Interviewer: A leucine on a helix of ATP synthase subunit F lies amid several side chains of our starting nanobody. Residues are numbered sequentially along each chain, not by an antibody scheme.

The target is: MHKIKIIAPKYLIRPLEILGIDTYPAESEPEARLALQEVGGKNEPALIFIVERLAIDLQPEIDNLNRRPDTNVVLIPDNRGSIGLSTTSINKLVRNSIGAEVIVRK

The starting nanobody is: QLQLVESGGGLVQAGGSLRLSCTASGSAILMGWFRQGPGKEREFVASIHVASGATYYVDSVKGRFTISRDNAKNTLYLQMNSLKSEDTAVYYCAALNSRYGVISYHWGKGTRVTVSS

Predicted starting complex, target first:
Amino acid sequence: MHKIKIIAPKYLIRPLEILGIDTYPAESEPEARLALQEVGGKNEPALIFIVERLAIDLQPEIDNLNRRPDTNVVLIPDNRGSIGLSTTSINKLVRNSIGAEVIVRK
Amino acid sequence: QLQLVESGGGLVQAGGSLRLSCTASGSAILMGWFRQGPGKEREFVASIHVASGATYYVDSVKGRFTISRDNAKNTLYLQMNSLKSEDTAVYYCAALNSRYGVISYHWGKGTRVTVSS
Repeated sequence: MHKIKIIAPKYLIRPLEILGIDTYPAESEPEARLALQEVGGKNEPALIFIVERLAIDLQPEIDNLNRRPDTNVVLIPDNRGSIGLSTTSINKLVRNSIGAEVIVRK
Repeated sequence: QLQLVESGGGLVQAGGSLRLSCTASGSAILMGWFRQGPGKEREFVASIHVASGATYYVDSVKGRFTISRDNAKNTLYLQMNSLKSEDTAVYYCAALNSRYGVISYHWGKGTRVTVSS
């Protein structure tokens, strides 16, 4: 079972905290880099979503994590508030990203 | 409040060595170094994951710089060997902390390293 993690600005991730998703608020590329390295240092199976804007210079770290057989890092667009991240939205992102079923319930 | 205090900066000739230290006032789960050279944006140098010991380096310093940590002293080190003029920068200690599930980021005030030819 993969852990679902998201690295994004606070306004995007705050509603997700109640869904049992590991959230890493980050407002800048240096913060996102530190968050991504912390997630990678846990050495656990993970599906990691990171906002594209924060990941511009993180490709080497992303590539390194994606070499792991149990880890997948997926870039997502920064979509302010209007899309409302819900269980359905998260399942769609996961399905579209890795073609695997990960059910976010509750 | 997690505080980070750097030391060990100074003037050194090209080819020389220098060791930077950063003492943390509390626990962190990841610590690292960034640097900002004249007229440049702050760039990542190296980091270490406290629990696992996993290390990360930017390519330009691999083989020359070594990051390490003394857990008992809560102190981060950066051993810089074979220094080049391109390494001239203010070096900043950084830490990621998690307290009661709340992620926070912390920065030191920096220590200046000048590499002369």

What surrounds that leucine?

Designer: It is target L34, and binder L30, F34, L96 and Y105 all rest against it. Target Q37, E38 and G41 follow along the helix, with Y24 and P25 on a nearby strand. Every structure and binding outcome here is computed, not measured.

Interviewer: Gain, loss or no change from S52→N + Y56→L in the binder?

Designer: A large predicted loss. Binder S52 and Y56 start out hydrogen bonded to the target backbone at G41 and Q37 respectively, and Y56 also leans on Q37. The variant has no reliable placement. Asparagine is longer than serine and leucine lacks tyrosine's hydroxyl, so either could be responsible. The starting design stays.

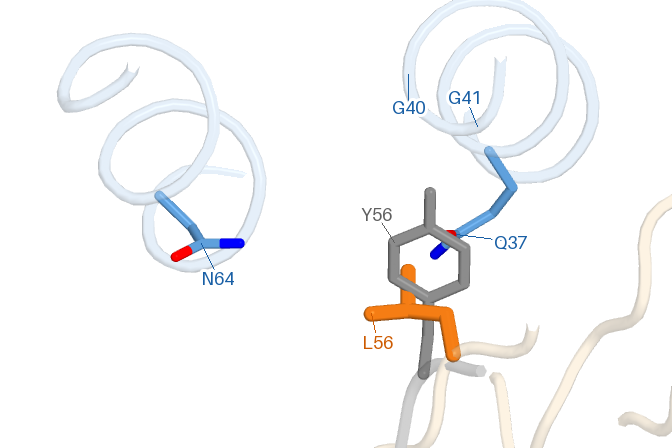
Binder Y56→L near target Q37, G40 and G41, with the old side chain gray, the new one orange and target residues blue. The close-ups each come from a single predicted structure, whose polar contacts are dashed; the text goes by what most predictions agree on, which may be fewer bonds.

Interviewer: How should S52→T rank against the starting design?

Designer: Above it in predicted binding, so it becomes the best design so far. Threonine keeps a hydroxyl and the hydrogen bond to the backbone of target G41. The unchanged contact doesn't explain the gain, though the added methyl group may steady the side chain.

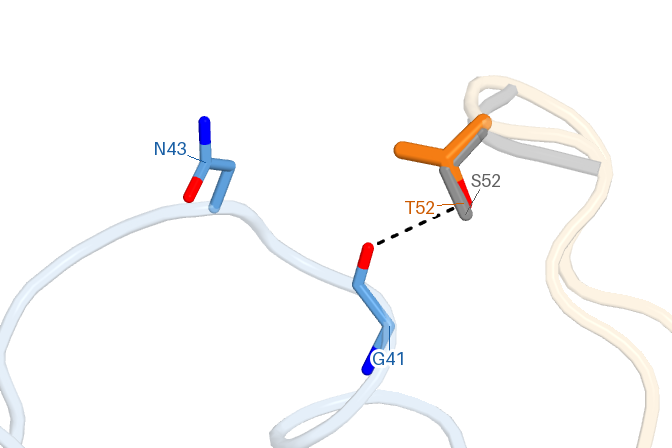
Binder S52→T beside target G41 and N43.

Interviewer: True or false: adding L96→W strengthens binding.

Designer: False; predicted binding gets much weaker. Binder L96 fits against target L34, A35 and E38, whereas the tryptophan variant finds no convincing position. Its double ring is probably too bulky for that spot on the helix, and leucine stays.

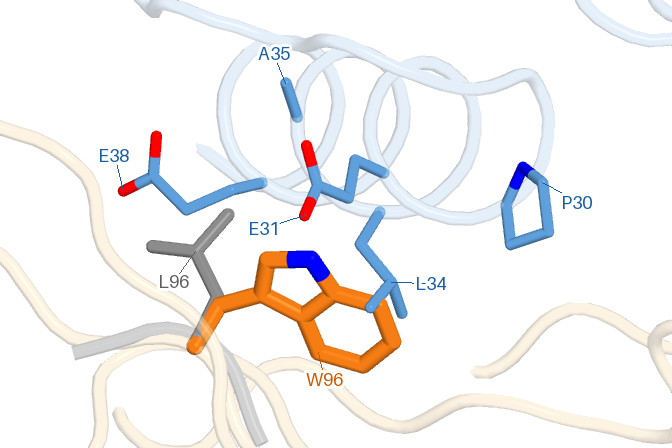
Binder L96→W overlaid on the earlier pose, near target L34, A35 and E38.

Interviewer: Suppose someone swaps in L96→V + Y100→G. Is that an upgrade?

Designer: Yes, a predicted upgrade, and both mutations carry forward. Binder V96 still touches target L34 but gives up A35 and E38, while binder W107 gains contact with L34. Binder position 100 has no consistent target contact before or after. A smaller residue at 96 may let its neighbours settle closer, but neither mutation can claim the credit alone.

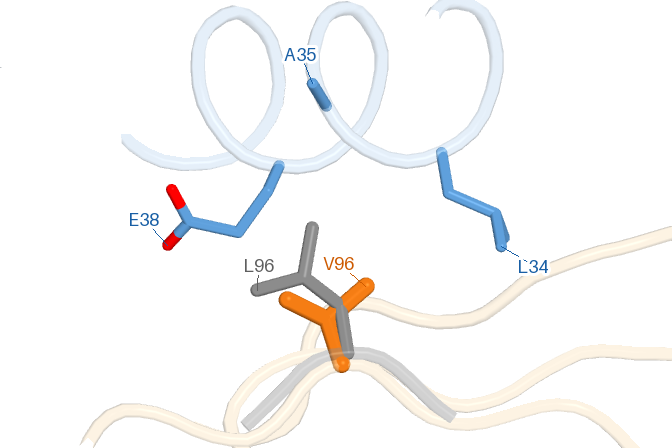
Binder L96→V beside target L34, A35 and E38.

Interviewer: Is T52→A + Y105→W a gain, a loss or no change?

Designer: A large computed loss. Binder T52 hydrogen bonds to the backbone of target G41. Binder Y105 does the same at target P25 and lies against P25, E31 and L34. The variant removes both hydroxyls and enlarges the ring, which may be why it cannot be placed with confidence. Neither mutation is kept.

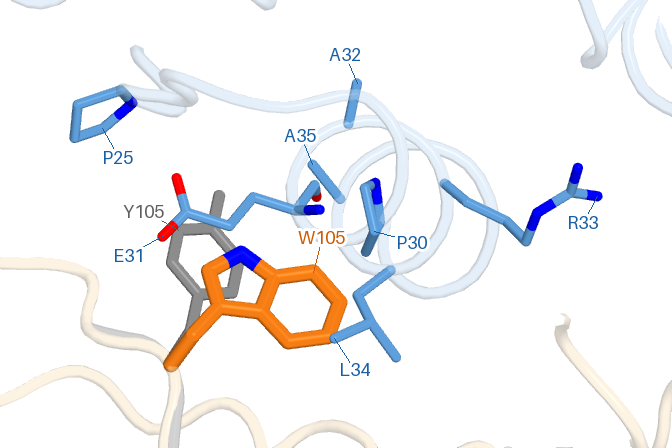
Binder Y105→W overlaid on the earlier pose, near target P25, E31 and L34.

Interviewer: Where does L30→S + T52→H rank against the best design so far?

Designer: Far below it in the predictions, with no dependable bound arrangement. Binder L30 spans target L34, Q37 and E38, a surface that a small, polar serine would struggle to cover. Histidine puts a ring where binder T52 bonds to the backbone of target G41. Either change could do the damage.

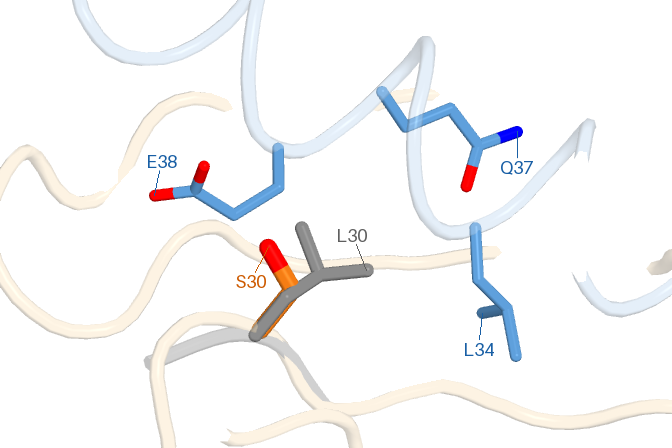
Binder L30→S overlaid on the earlier pose, facing target L34, Q37 and E38.

Interviewer: True or false: T52→L + V96→Y improves binding.

Designer: False; modelled binding is much weaker. Binder L52 only grazes target G41, without threonine's hydrogen bond. Binder Y96 reaches target A35 and E38 as well as L34, but other contacts go: binder I29 leaves target E38, binder F44 leaves target Q37, and binder H49 loses its bond to the E38 backbone. The large ring may be wedging the surfaces apart, though the change at 52 could matter as much.

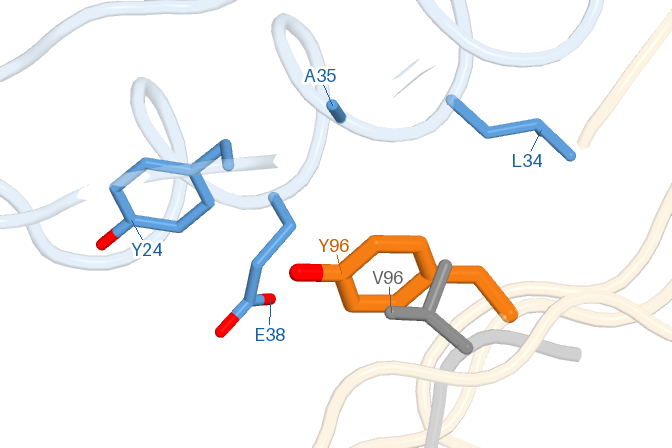
Binder V96→Y among target Y24, L34, A35 and E38.

Interviewer: Would swapping in L30→I + H49→G be an upgrade?

Designer: No, a steep predicted downgrade. In the best design so far, binder H49 hydrogen bonds to both the backbone and side chain of target E38 and rests against E38, G41 and K42. Glycine has no side chain to do that, and isoleucine alters the shape facing target L34, Q37 and E38. No trustworthy complex emerges to show which matters more.

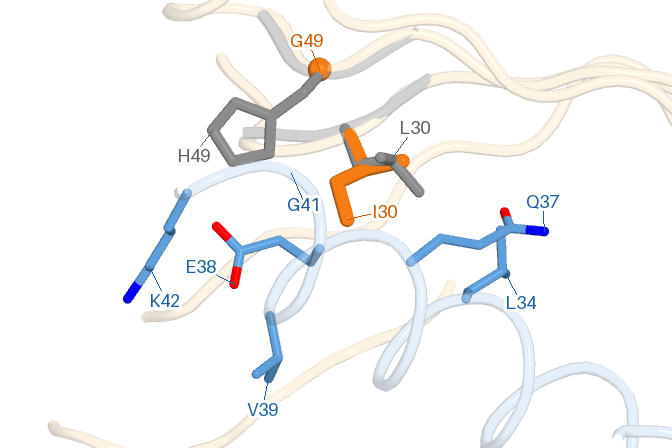
Binder L30→I + H49→G overlaid on the earlier pose, near target L34, Q37, E38, G41 and K42.

Interviewer: Gain, loss or no change from Y105→K?

Designer: A large loss in predicted binding, and the nanobody's position becomes uncertain. Tyrosine offers a flat ring to target P25, E31 and L34, along with its bond to the P25 backbone. A flexible, charged lysine apparently cannot replace that, even with the acidic E31 nearby.

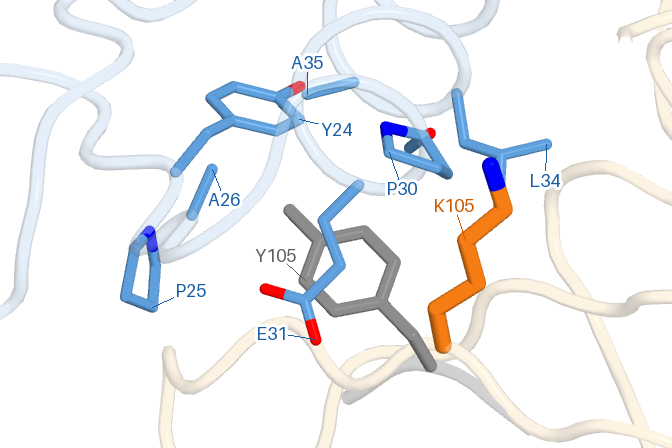
Binder Y105→K overlaid on the earlier pose, beside target P25, E31 and L34.

Interviewer: How should S47→N + Y56→N be ranked?

Designer: Far below the best design so far, as computed. Binder S47 hydrogen bonds to target Q37, which binder Y56 only brushes at this stage. Asparagine can bond to glutamine in principle, yet this variant has no clear fit. Polar groups also need the right reach and angle, which one or both replacements may lack.

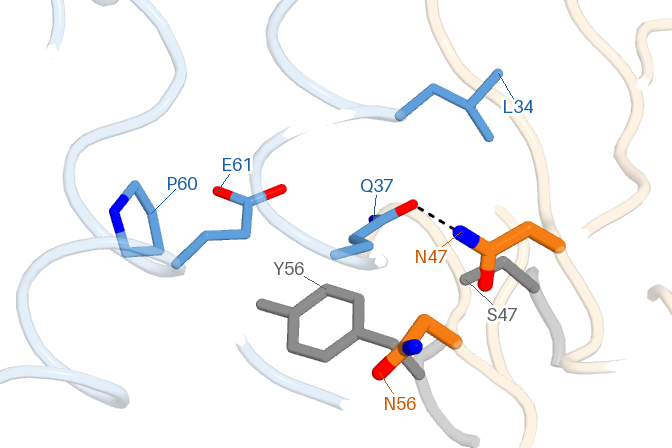
Binder S47→N + Y56→N with target L34, Q37, P60 and E61.

Interviewer: True or false: L30→K strengthens binding.

Designer: False; binding is expected to be far weaker. Binder L30 covers target L34 and lies along Q37 and E38. Lysine might seem a partner for E38, but no reliable complex is predicted. Glutamine and glutamate have nonpolar stems, so this patch probably suits a hydrophobic side chain better than a partly buried charge.

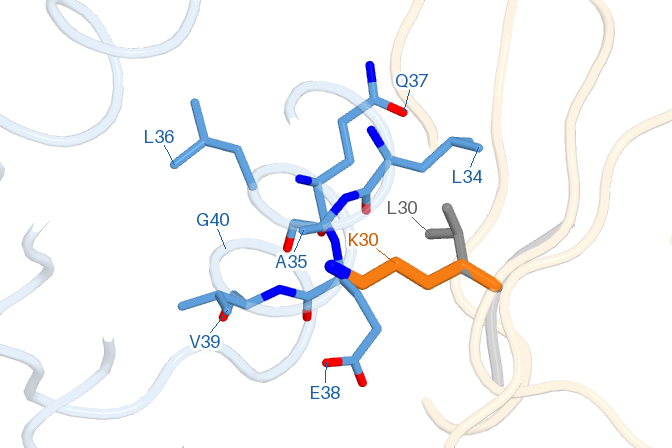
Binder L30→K overlaid on the earlier pose, near target L34, Q37 and E38.

Interviewer: Suppose Y56→I + I103→L goes in. An upgrade?

Designer: No, a severe downgrade in the predictions, with no settled placement. Binder Y56 lightly touches target Q37, and binder I103 sits against target Y24 on the strand. Those modest contacts don't readily explain so large a drop. Losing the tyrosine or moving the branch at 103 could each contribute.

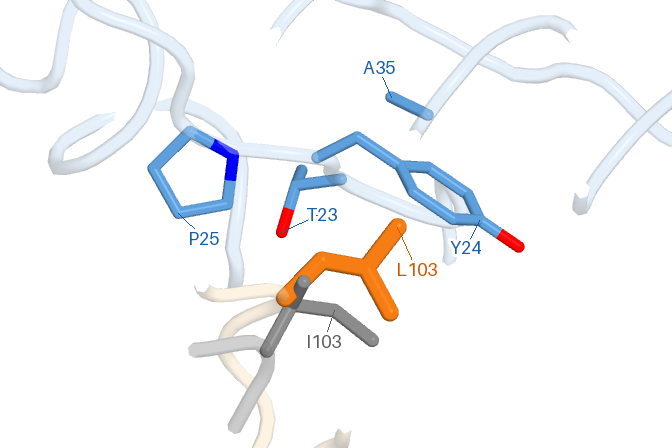
Binder I103→L overlaid on the earlier pose, beside target T23, Y24 and P25.

Interviewer: Does I29→L + L30→I bring a gain, a loss or no change?

Designer: Essentially no predicted change, so the pair isn't adopted. Binder L29 meets target E38 as isoleucine does. Binder I30 keeps target Q37 and E38 but loses L34, as do binder Y105 and W107. Binder H49 also slips off target K42, while Y105 picks up target A26. The contacts thin out more than the outcome would suggest.

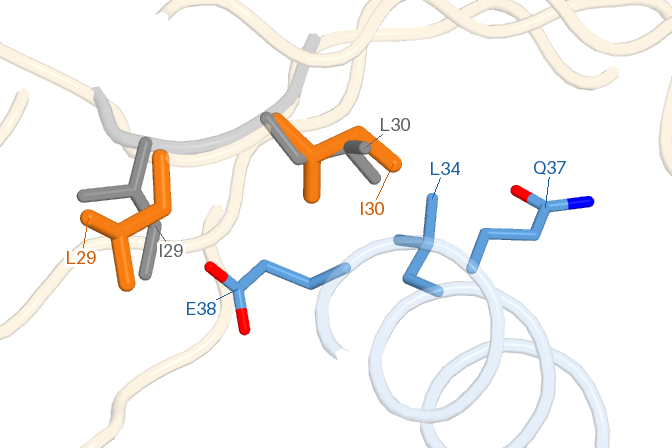
Binder I29→L + L30→I facing target L34, Q37 and E38.

Interviewer: How does I29→L alone rank against the best design so far?

Designer: Above it in predicted binding, and it carries forward. Both side chains lie against target E38, so the contacts give no clear reason, though leucine's shape may fit more comfortably. The comparison also suggests that L30→I cancels this benefit in the pair, perhaps by loosening the packing around target L34.

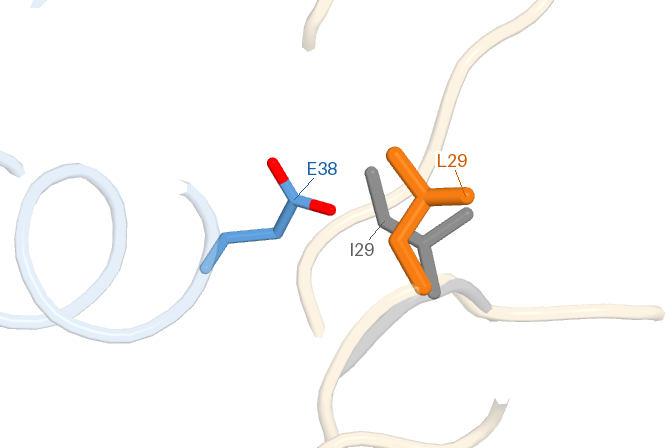
Binder I29→L beside target E38.

Interviewer: True or false: I103→M + Y105→H tightens binding.

Designer: False; computed binding falls sharply, and no credible pose remains. Binder I103 contacts target Y24, while binder Y105 now covers target P25, E31, L34 and A35 and bonds to the P25 backbone. Histidine may be too short for that role, and methionine is more flexible than isoleucine. Their effects can't be separated here.

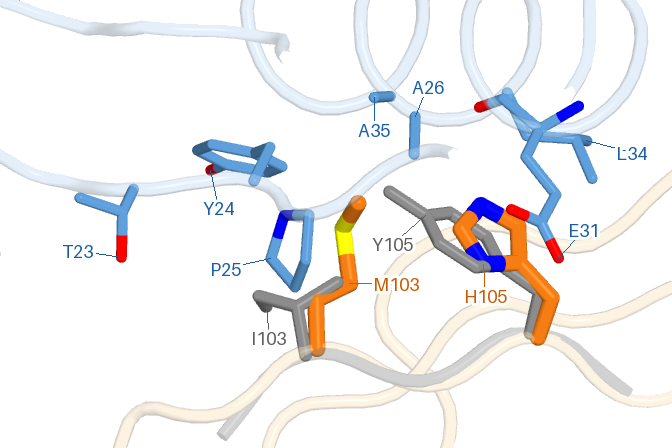
Binder I103→M + Y105→H overlaid on the earlier pose, near target Y24, P25, E31 and L34.

Interviewer: Would N97→S be an upgrade?

Designer: No, the prediction is more of a wash. Neither asparagine nor serine at binder position 97 makes lasting contact with the target, which probably explains the indifference. N97 stays.

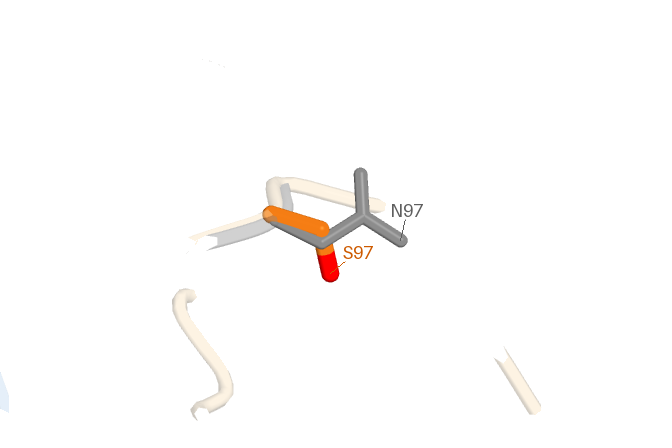
Binder N97→S, with no target residue close enough to be drawn.

Interviewer: Which design comes out best overall?

Designer: The one carrying I29→L + S52→T + L96→V + Y100→G. Its predicted binding is far better than the starting design's, with moderate confidence in the modelled interface.

Its sequence is: QLQLVESGGGLVQAGGSLRLSCTASGSALLMGWFRQGPGKEREFVASIHVATGATYYVDSVKGRFTISRDNAKNTLYLQMNSLKSEDTAVYYCAAVNSRGGVISYHWGKGTRVTVSS

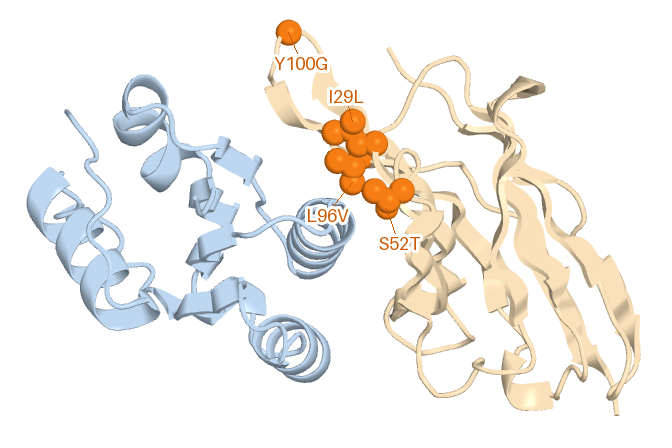
The final complex, with the target pale blue, the binder pale orange and side chains that differ from the start as orange spheres.

Interviewer: So what does this target want from a binder?

Designer: The predictions favor a close hydrophobic fit around target L34, supplied by binder L30, F34, A94, V96, Y105 and W107. Leucine does best at 30 and tyrosine at 105, where it also bonds to the target backbone. A compact side chain seems to suit 96, although valine appears only together with glycine at 100.

Along the helix, they favor binder leucine at 29 against target E38 and threonine at 52 bonding to the backbone of target G41. The best design also keeps hydrogen bonds from binder S47, H49 and Y56 to the target's Q37, E38 and G41 stretch, and binder I103 against target Y24. Those binder residues change only in paired mutations, so their individual importance is less certain.

The predictions argue against lysine at binder positions 30 or 105, even beside target glutamates, and against large aromatic rings at 96. They also advise caution with any swap that removes a hydrogen bond to the target's backbone.